# Reviewing a nanobody against an Hpt domain-containing protein

The nanobody covers a mostly helical surface on an Hpt domain-containing protein from Pedobacter, where aliphatic and aromatic side chains lie alongside acidic and other polar groups.

Target sequence: MRNTFQFSYINLDYVEEVSNGDLAYEKDIIELFISIIPQNVSSLLKQFELGSYQNVKRILHHMQSSTGIMGLNDKLGKYMDAIVEEDLENKVVKKNMQEISEVCLNAVEEAKNYLHTLE

Starting nanobody: QVQLQESGGGSVQPGGSLTLSCAASGYTFSYYSMGWFRQAPGKENEGVAAIEAVRSRTTYADSVKGRFTISRDNAKDTVYLRMNSLKPEDTAIYYCASYSFLFGFDSEPDYWGQGTQVTVSS

Predicted complex (target, then binder):
Amino acid sequence: MRNTFQFSYINLDYVEEVSNGDLAYEKDIIELFISIIPQNVSSLLKQFELGSYQNVKRILHHMQSSTGIMGLNDKLGKYMDAIVEEDLENKVVKKNMQEISEVCLNAVEEAKNYLHTLE
Amino acid sequence: QVQLQESGGGSVQPGGSLTLSCAASGYTFSYYSMGWFRQAPGKENEGVAAIEAVRSRTTYADSVKGRFTISRDNAKDTVYLRMNSLKPEDTAIYYCASYSFLFGFDSEPDYWGQGTQVTVSS
């Protein structure tokens, strides 16, 4: 139950729907998100530095499922879709990746703070 | 680079048993849901079983419930499909698949193995 927590990034509607009242399952999903996303962001930035454009696209495509589950599409969709669907200049890709990284890591911190309110 | 490699396929008589294995590499295996799919000659690919990353919840196709068991060993980065009471209609190429961290059976997998043949005949 998250009746007093104000989310700036995350929307838990889908997580609540799939967990169907199982609070422990909901917490496990959120904890897995907290573990996965920083690793994905780190890998994304590393592949960009290595010039591995196809790997950047592959990681972003994979991440869209995880970020979608936590309701981040409104903030991330435009940045991710642009990189996946278009051939963009490196400066534009770098800017979009910085936005993706910022939103994702802020969402992770928000998720951690939310879990602490449930203790 | 994510790689999924199936093993354990072969020929068996009706009523027999086989266990398939799928070794995963190139990512953190424990984060992701895994599944098995199969394709018989002339038929569409169908989901057989899935196991979620979260709490290892399992889902089975109705046609295999009670006969097949999916399991995972996160220490070995391996998912298994134990198949008992095999029938000729279980004859197919079996594919290991990897999903996003939450979804299994009903989602589109992100990664696929190359497949292993299972043949059930007299």

All structures and binding effects described here are computed predictions, and none is measured. Numbering runs sequentially along each chain and follows no antibody scheme.

At the start, the binder's CDR1 lies against target L32, S35, I36 and H62. CDR2 faces target D22, Y25 and D28, while CDR3 reaches target I29, L32, I36, H62, S66 and I69.

## Candidate 1: R55Q

The predicted binding outcome for R55Q, compared with the starting design, is a gain. In CDR2, R55 forms salt bridges with target D22 and D28 and rests against Y25. Glutamine keeps the Y25 contact and hydrogen-bonds to D28, and binder Y32 gains a hydrogen bond to target H62. A neutral polar group apparently serves here despite the acidic neighbours. This variant becomes the working design.

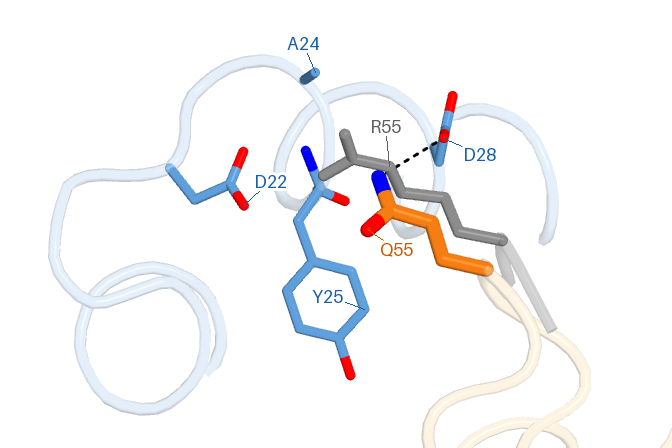
R55Q beside target D22, A24, Y25 and D28, with the old side chain gray, the new one orange and target residues blue. Each close-up shows one of several predicted models, with close polar atoms joined by dashes; a bond that most other predictions lack is treated as absent in the text.

## Candidate 2: E52I

Set against the working design, E52I is predicted to bind far worse. E52 in CDR2 hydrogen-bonds to target Y25, which an isoleucine side chain cannot do. The variant has no reliable binding geometry, so a poor fit for a branched hydrophobe here is only an inference. E52 stays.

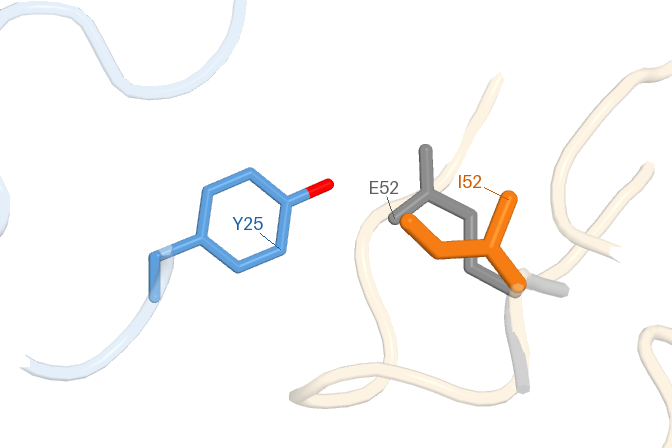
E52I beside target Y25.

## Candidate 3: Y31I and L102G

Together, Y31I and L102G sharply reduce predicted binding. Y31 in CDR1 covers target L32, S35, I36 and Q39, and L102 in CDR3 sits against target I29 and I69. Both mutations remove packing surface, but the variant cannot be placed with confidence and their effects cannot be separated. Neither is kept.

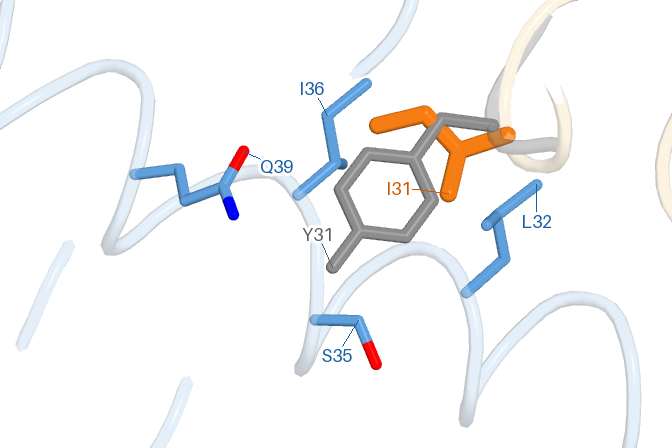
Y31I, laid onto the working design's pose, near target L32, S35, I36 and Q39.

## Candidate 4: T28Q and E52I

Modelled binding strength with T28Q and E52I is far lower than for the working design. T28 in CDR1 only grazes target Q39, while E52 supplies the hydrogen bond to target Y25. No dependable pose emerges, and both mutations are dropped. Since E52I alone produces a large loss, this says little about T28Q.

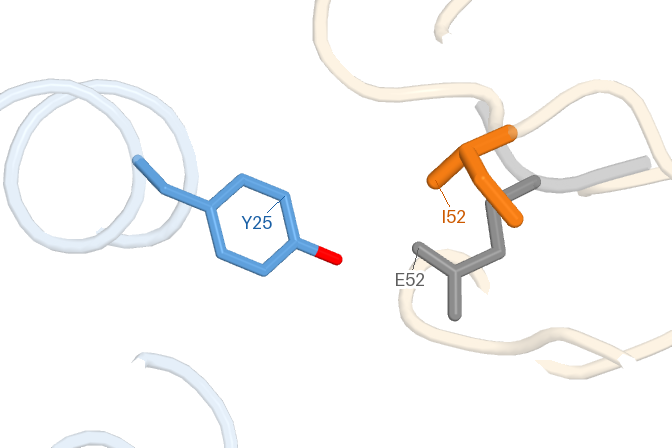
The E52I mutation of this pair, with target Y25.

## Candidate 5: Y31F and L102P

The variant carrying Y31F and L102P is expected to be a worse binder. F31 keeps the tyrosine's partners, but P102 leaves target I29 and I69 and only brushes L32 and I36. The pose shifts: binder F101 trades target L32 and S66 for S65, and binder F103 reaches target Y14 and V18. Proline, which constrains the backbone, is the likelier cause, though the pair does not isolate it. The working design stands.

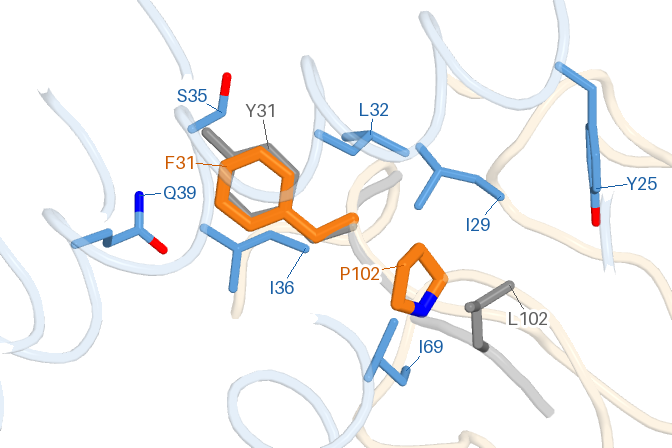
Y31F and L102P among target Y25, I29, L32, S35, I36, Q39 and I69.

## Candidate 6: S100M

For S100M, the computed outcome is a loss of binding strength. S100 in CDR3 touches and hydrogen-bonds to target S65, whereas methionine finds no stable partner. Binder Y31 also loses target Q39, and binder Y32 loses its packing and hydrogen bond with target H62. The long, flexible side chain seems to give up a polar contact without replacing it, and it is not adopted.

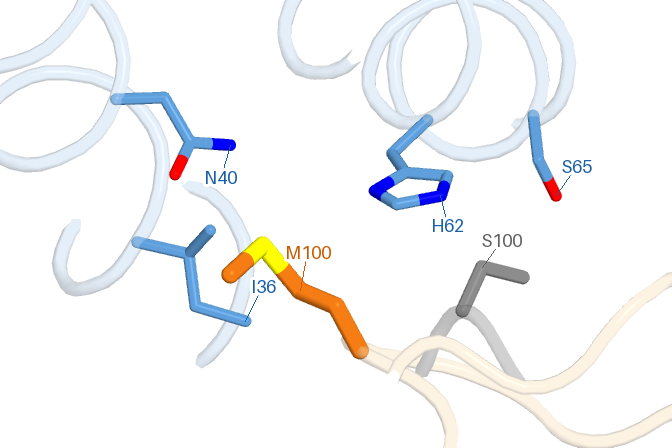
S100M near target I36, N40, H62 and S65.

## Candidate 7: Q55N

Compared with the working design, Q55N is predicted to bind worse. Asparagine still hydrogen-bonds to target D28 but no longer rests on Y25, and binder Y31 loses target Q39. Glutamine's extra methylene probably lets it reach the acid and the ring at once, so Q55 remains.

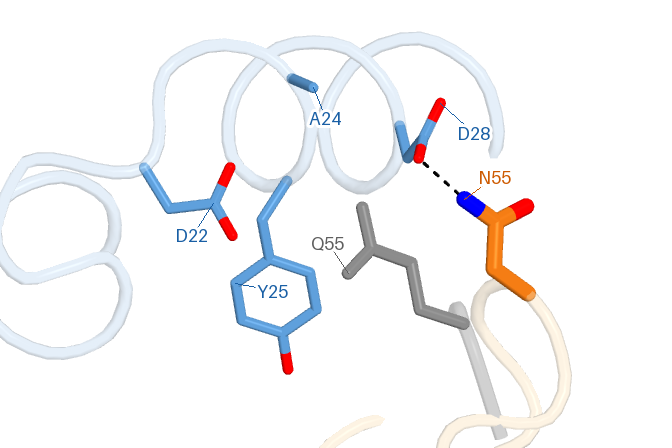
Q55N near target D22, A24, Y25 and D28.

## Candidate 8: R57Y and D110E

What R57Y and D110E do to predicted binding is reduce it greatly. In CDR2, Y57 keeps arginine's contact with target Y25 but replaces the D22 salt bridge with a hydrogen bond. In CDR3, E110 still touches target H62 but loses aspartate's hydrogen bond to it. Either change could account for the loss, and neither goes forward.

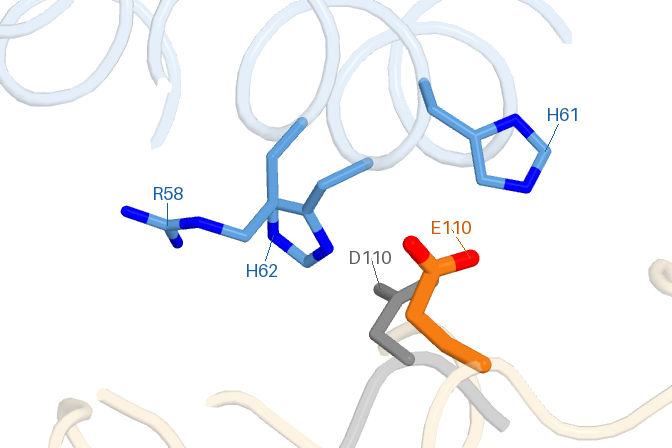
D110E near target R58, H61 and H62.

## Candidate 9: Y31I and G104I

With Y31I and G104I, computed binding falls far below the working design's, and no trustworthy pose results. Y31I removes the ring covering target L32, S35, I36 and Q39. G104 in CDR3 has only marginal contact with target Y14, but isoleucine could crowd or stiffen the loop. The cause is unresolved, and both are discarded.

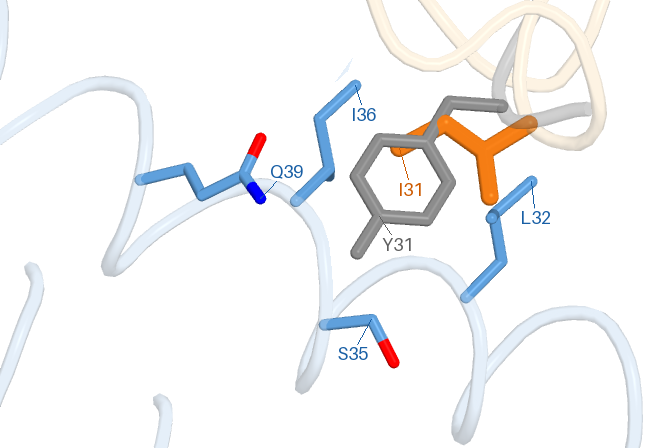
Y31I from this pair, overlaid on the working design's pose, with target L32, S35, I36 and Q39.

## Candidate 10: Q55V

Q55V is expected to make a far worse binder. Valine cannot reproduce glutamine's hydrogen bond to target D28 and has less reach toward Y25. The variant's placement is uncertain, but the result fits a preference for a long polar side chain. Q55 is retained.

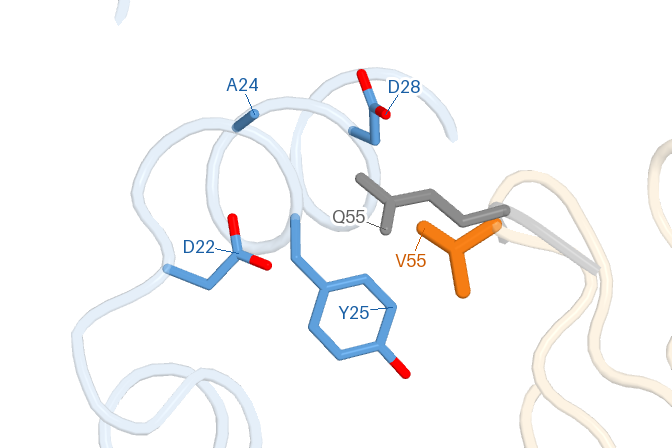
Q55V, laid onto the working design's pose, near target D22, A24, Y25 and D28.

## Candidate 11: E52Q and S100L

The predicted outcome for E52Q with S100L is a gain in binding. Q52 gives up the hydrogen bond to target Y25 and only skims that residue. L100 exchanges serine's bond to target S65 for packing against I36 and H62. Binder V54 picks up target L32, and binder Y111 meets target H62 as binder Y32 loses its contacts there.

Leucine's nonpolar packing is a plausible explanation, although neither mutation is tested alone. Both enter the working design.

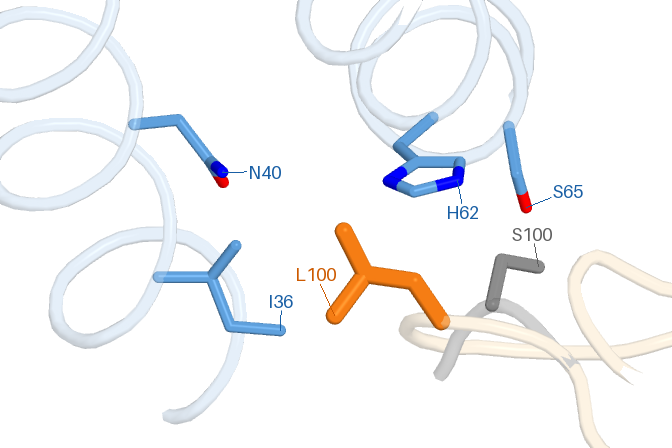
S100L near target I36, N40, H62 and S65.

## Candidate 12: Y31F

Judged against the updated working design, Y31F is predicted to bind better. Phenylalanine loses the hydrogen bond that Y31 now makes to target Q39 but still covers L32, S35, I36 and Q39. This partly hydrophobic patch appears to need the ring more than the hydroxyl. The result also adds to the suspicion of L102P in candidate 5, although the background differs. F31 is carried forward.

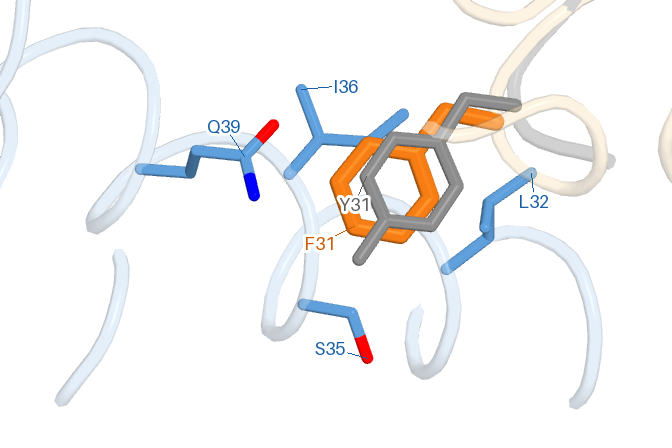
Y31F against target L32, S35, I36 and Q39.

## Candidate 13: F31G

F31G reduces modelled binding by a large margin. Without the ring, position 31 has only faint contact with target L32 and I36. The effect extends to CDR3, where F105 loses target Y14, G68 and I69, although the L100 backbone gains a hydrogen bond to target S65. The ring may therefore help seat the wider interface, and it stays.

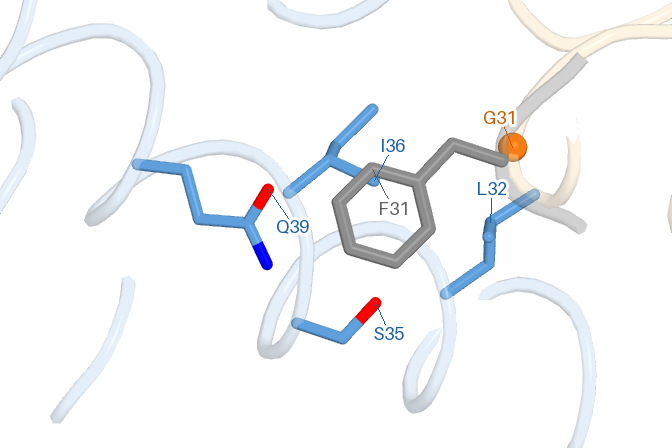
F31G against target L32, S35, I36 and Q39.

## Candidate 14: L100N

Predicted binding strength for L100N is far lower than for the working design. Asparagine touches target S65 in place of I36 and H62. Binder V54 loses target L32 and binder F101 loses target I29 and M70, while binder Q52 gains a hydrogen bond to target Y25. Because asparagine is similar in size, leucine's nonpolar character probably matters, and the methionine result suggests that its shape does too. L100 is kept.

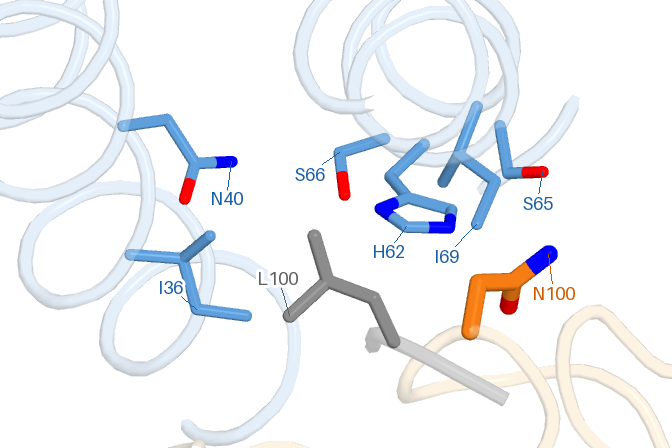
L100N among target I36, N40, H62, S65, S66 and I69.

## Candidate 15: R57T and F105Y

R57T with F105Y is expected to give a much worse binder. Threonine lacks the charge and reach with which R57 pairs with target D22 and lies against Y25. F105Y adds a hydroxyl to a CDR3 ring that nestles against target Y14, G68 and I69. With no convincing pose, the loss cannot be assigned to either mutation, and neither is adopted.

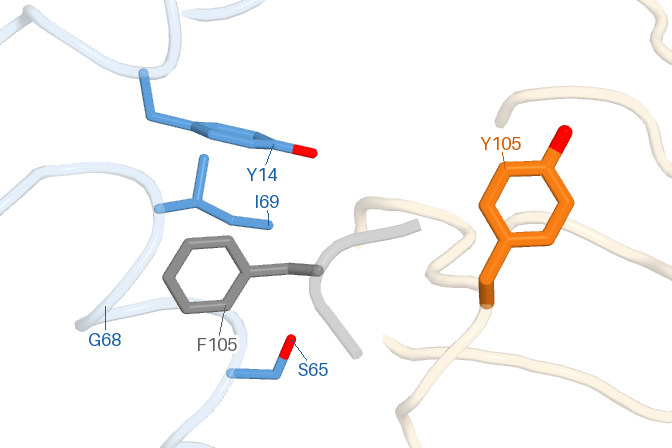
F105Y, laid onto the working design's pose, near target Y14, S65, G68 and I69.

## The design with Y31F, E52Q, R55Q and S100L

The best design overall is candidate 12: QVQLQESGGGSVQPGGSLTLSCAASGYTFSFYSMGWFRQAPGKENEGVAAIQAVQSRTTYADSVKGRFTISRDNAKDTVYLRMNSLKPEDTAIYYCASYLFLFGFDSEPDYWGQGTQVTVSS

It is predicted to bind far better than the starting nanobody, and its interface is modelled with confidence.

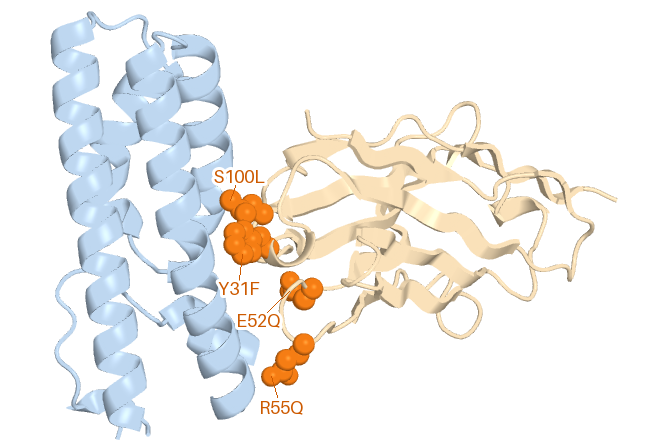
The whole final complex, with the target pale blue, the binder pale orange and the side chains changed by Y31F, E52Q, R55Q and S100L as orange spheres.

## What this target wants from a binder

The predictions favor nonpolar coverage of the helices: phenylalanine at binder position 31 over target L32 and I36, and leucine at 100 against target I36 and H62. Binder F101, never mutated, spans target I29, L32, F33, I36, S66, I69 and M70, while binder L102 and F105 extend the coverage around target I69. Binder D110 and Y111 also meet target H62.

Near the target's acidic residues, the predictions favor glutamine at binder position 55, which reaches target Y25 and D28 alongside binder V54. Keeping binder R57 paired with target D22 looks prudent, though it is only ever replaced together with another residue, as are binder L102, F105 and D110.

The clearest things to avoid in the binder are removing the ring at 31, isoleucine at 52, asparagine or valine at 55, and methionine or asparagine at 100. At 31 and 100, the predictions favor well-fitted nonpolar packing even at the cost of a hydrogen bond.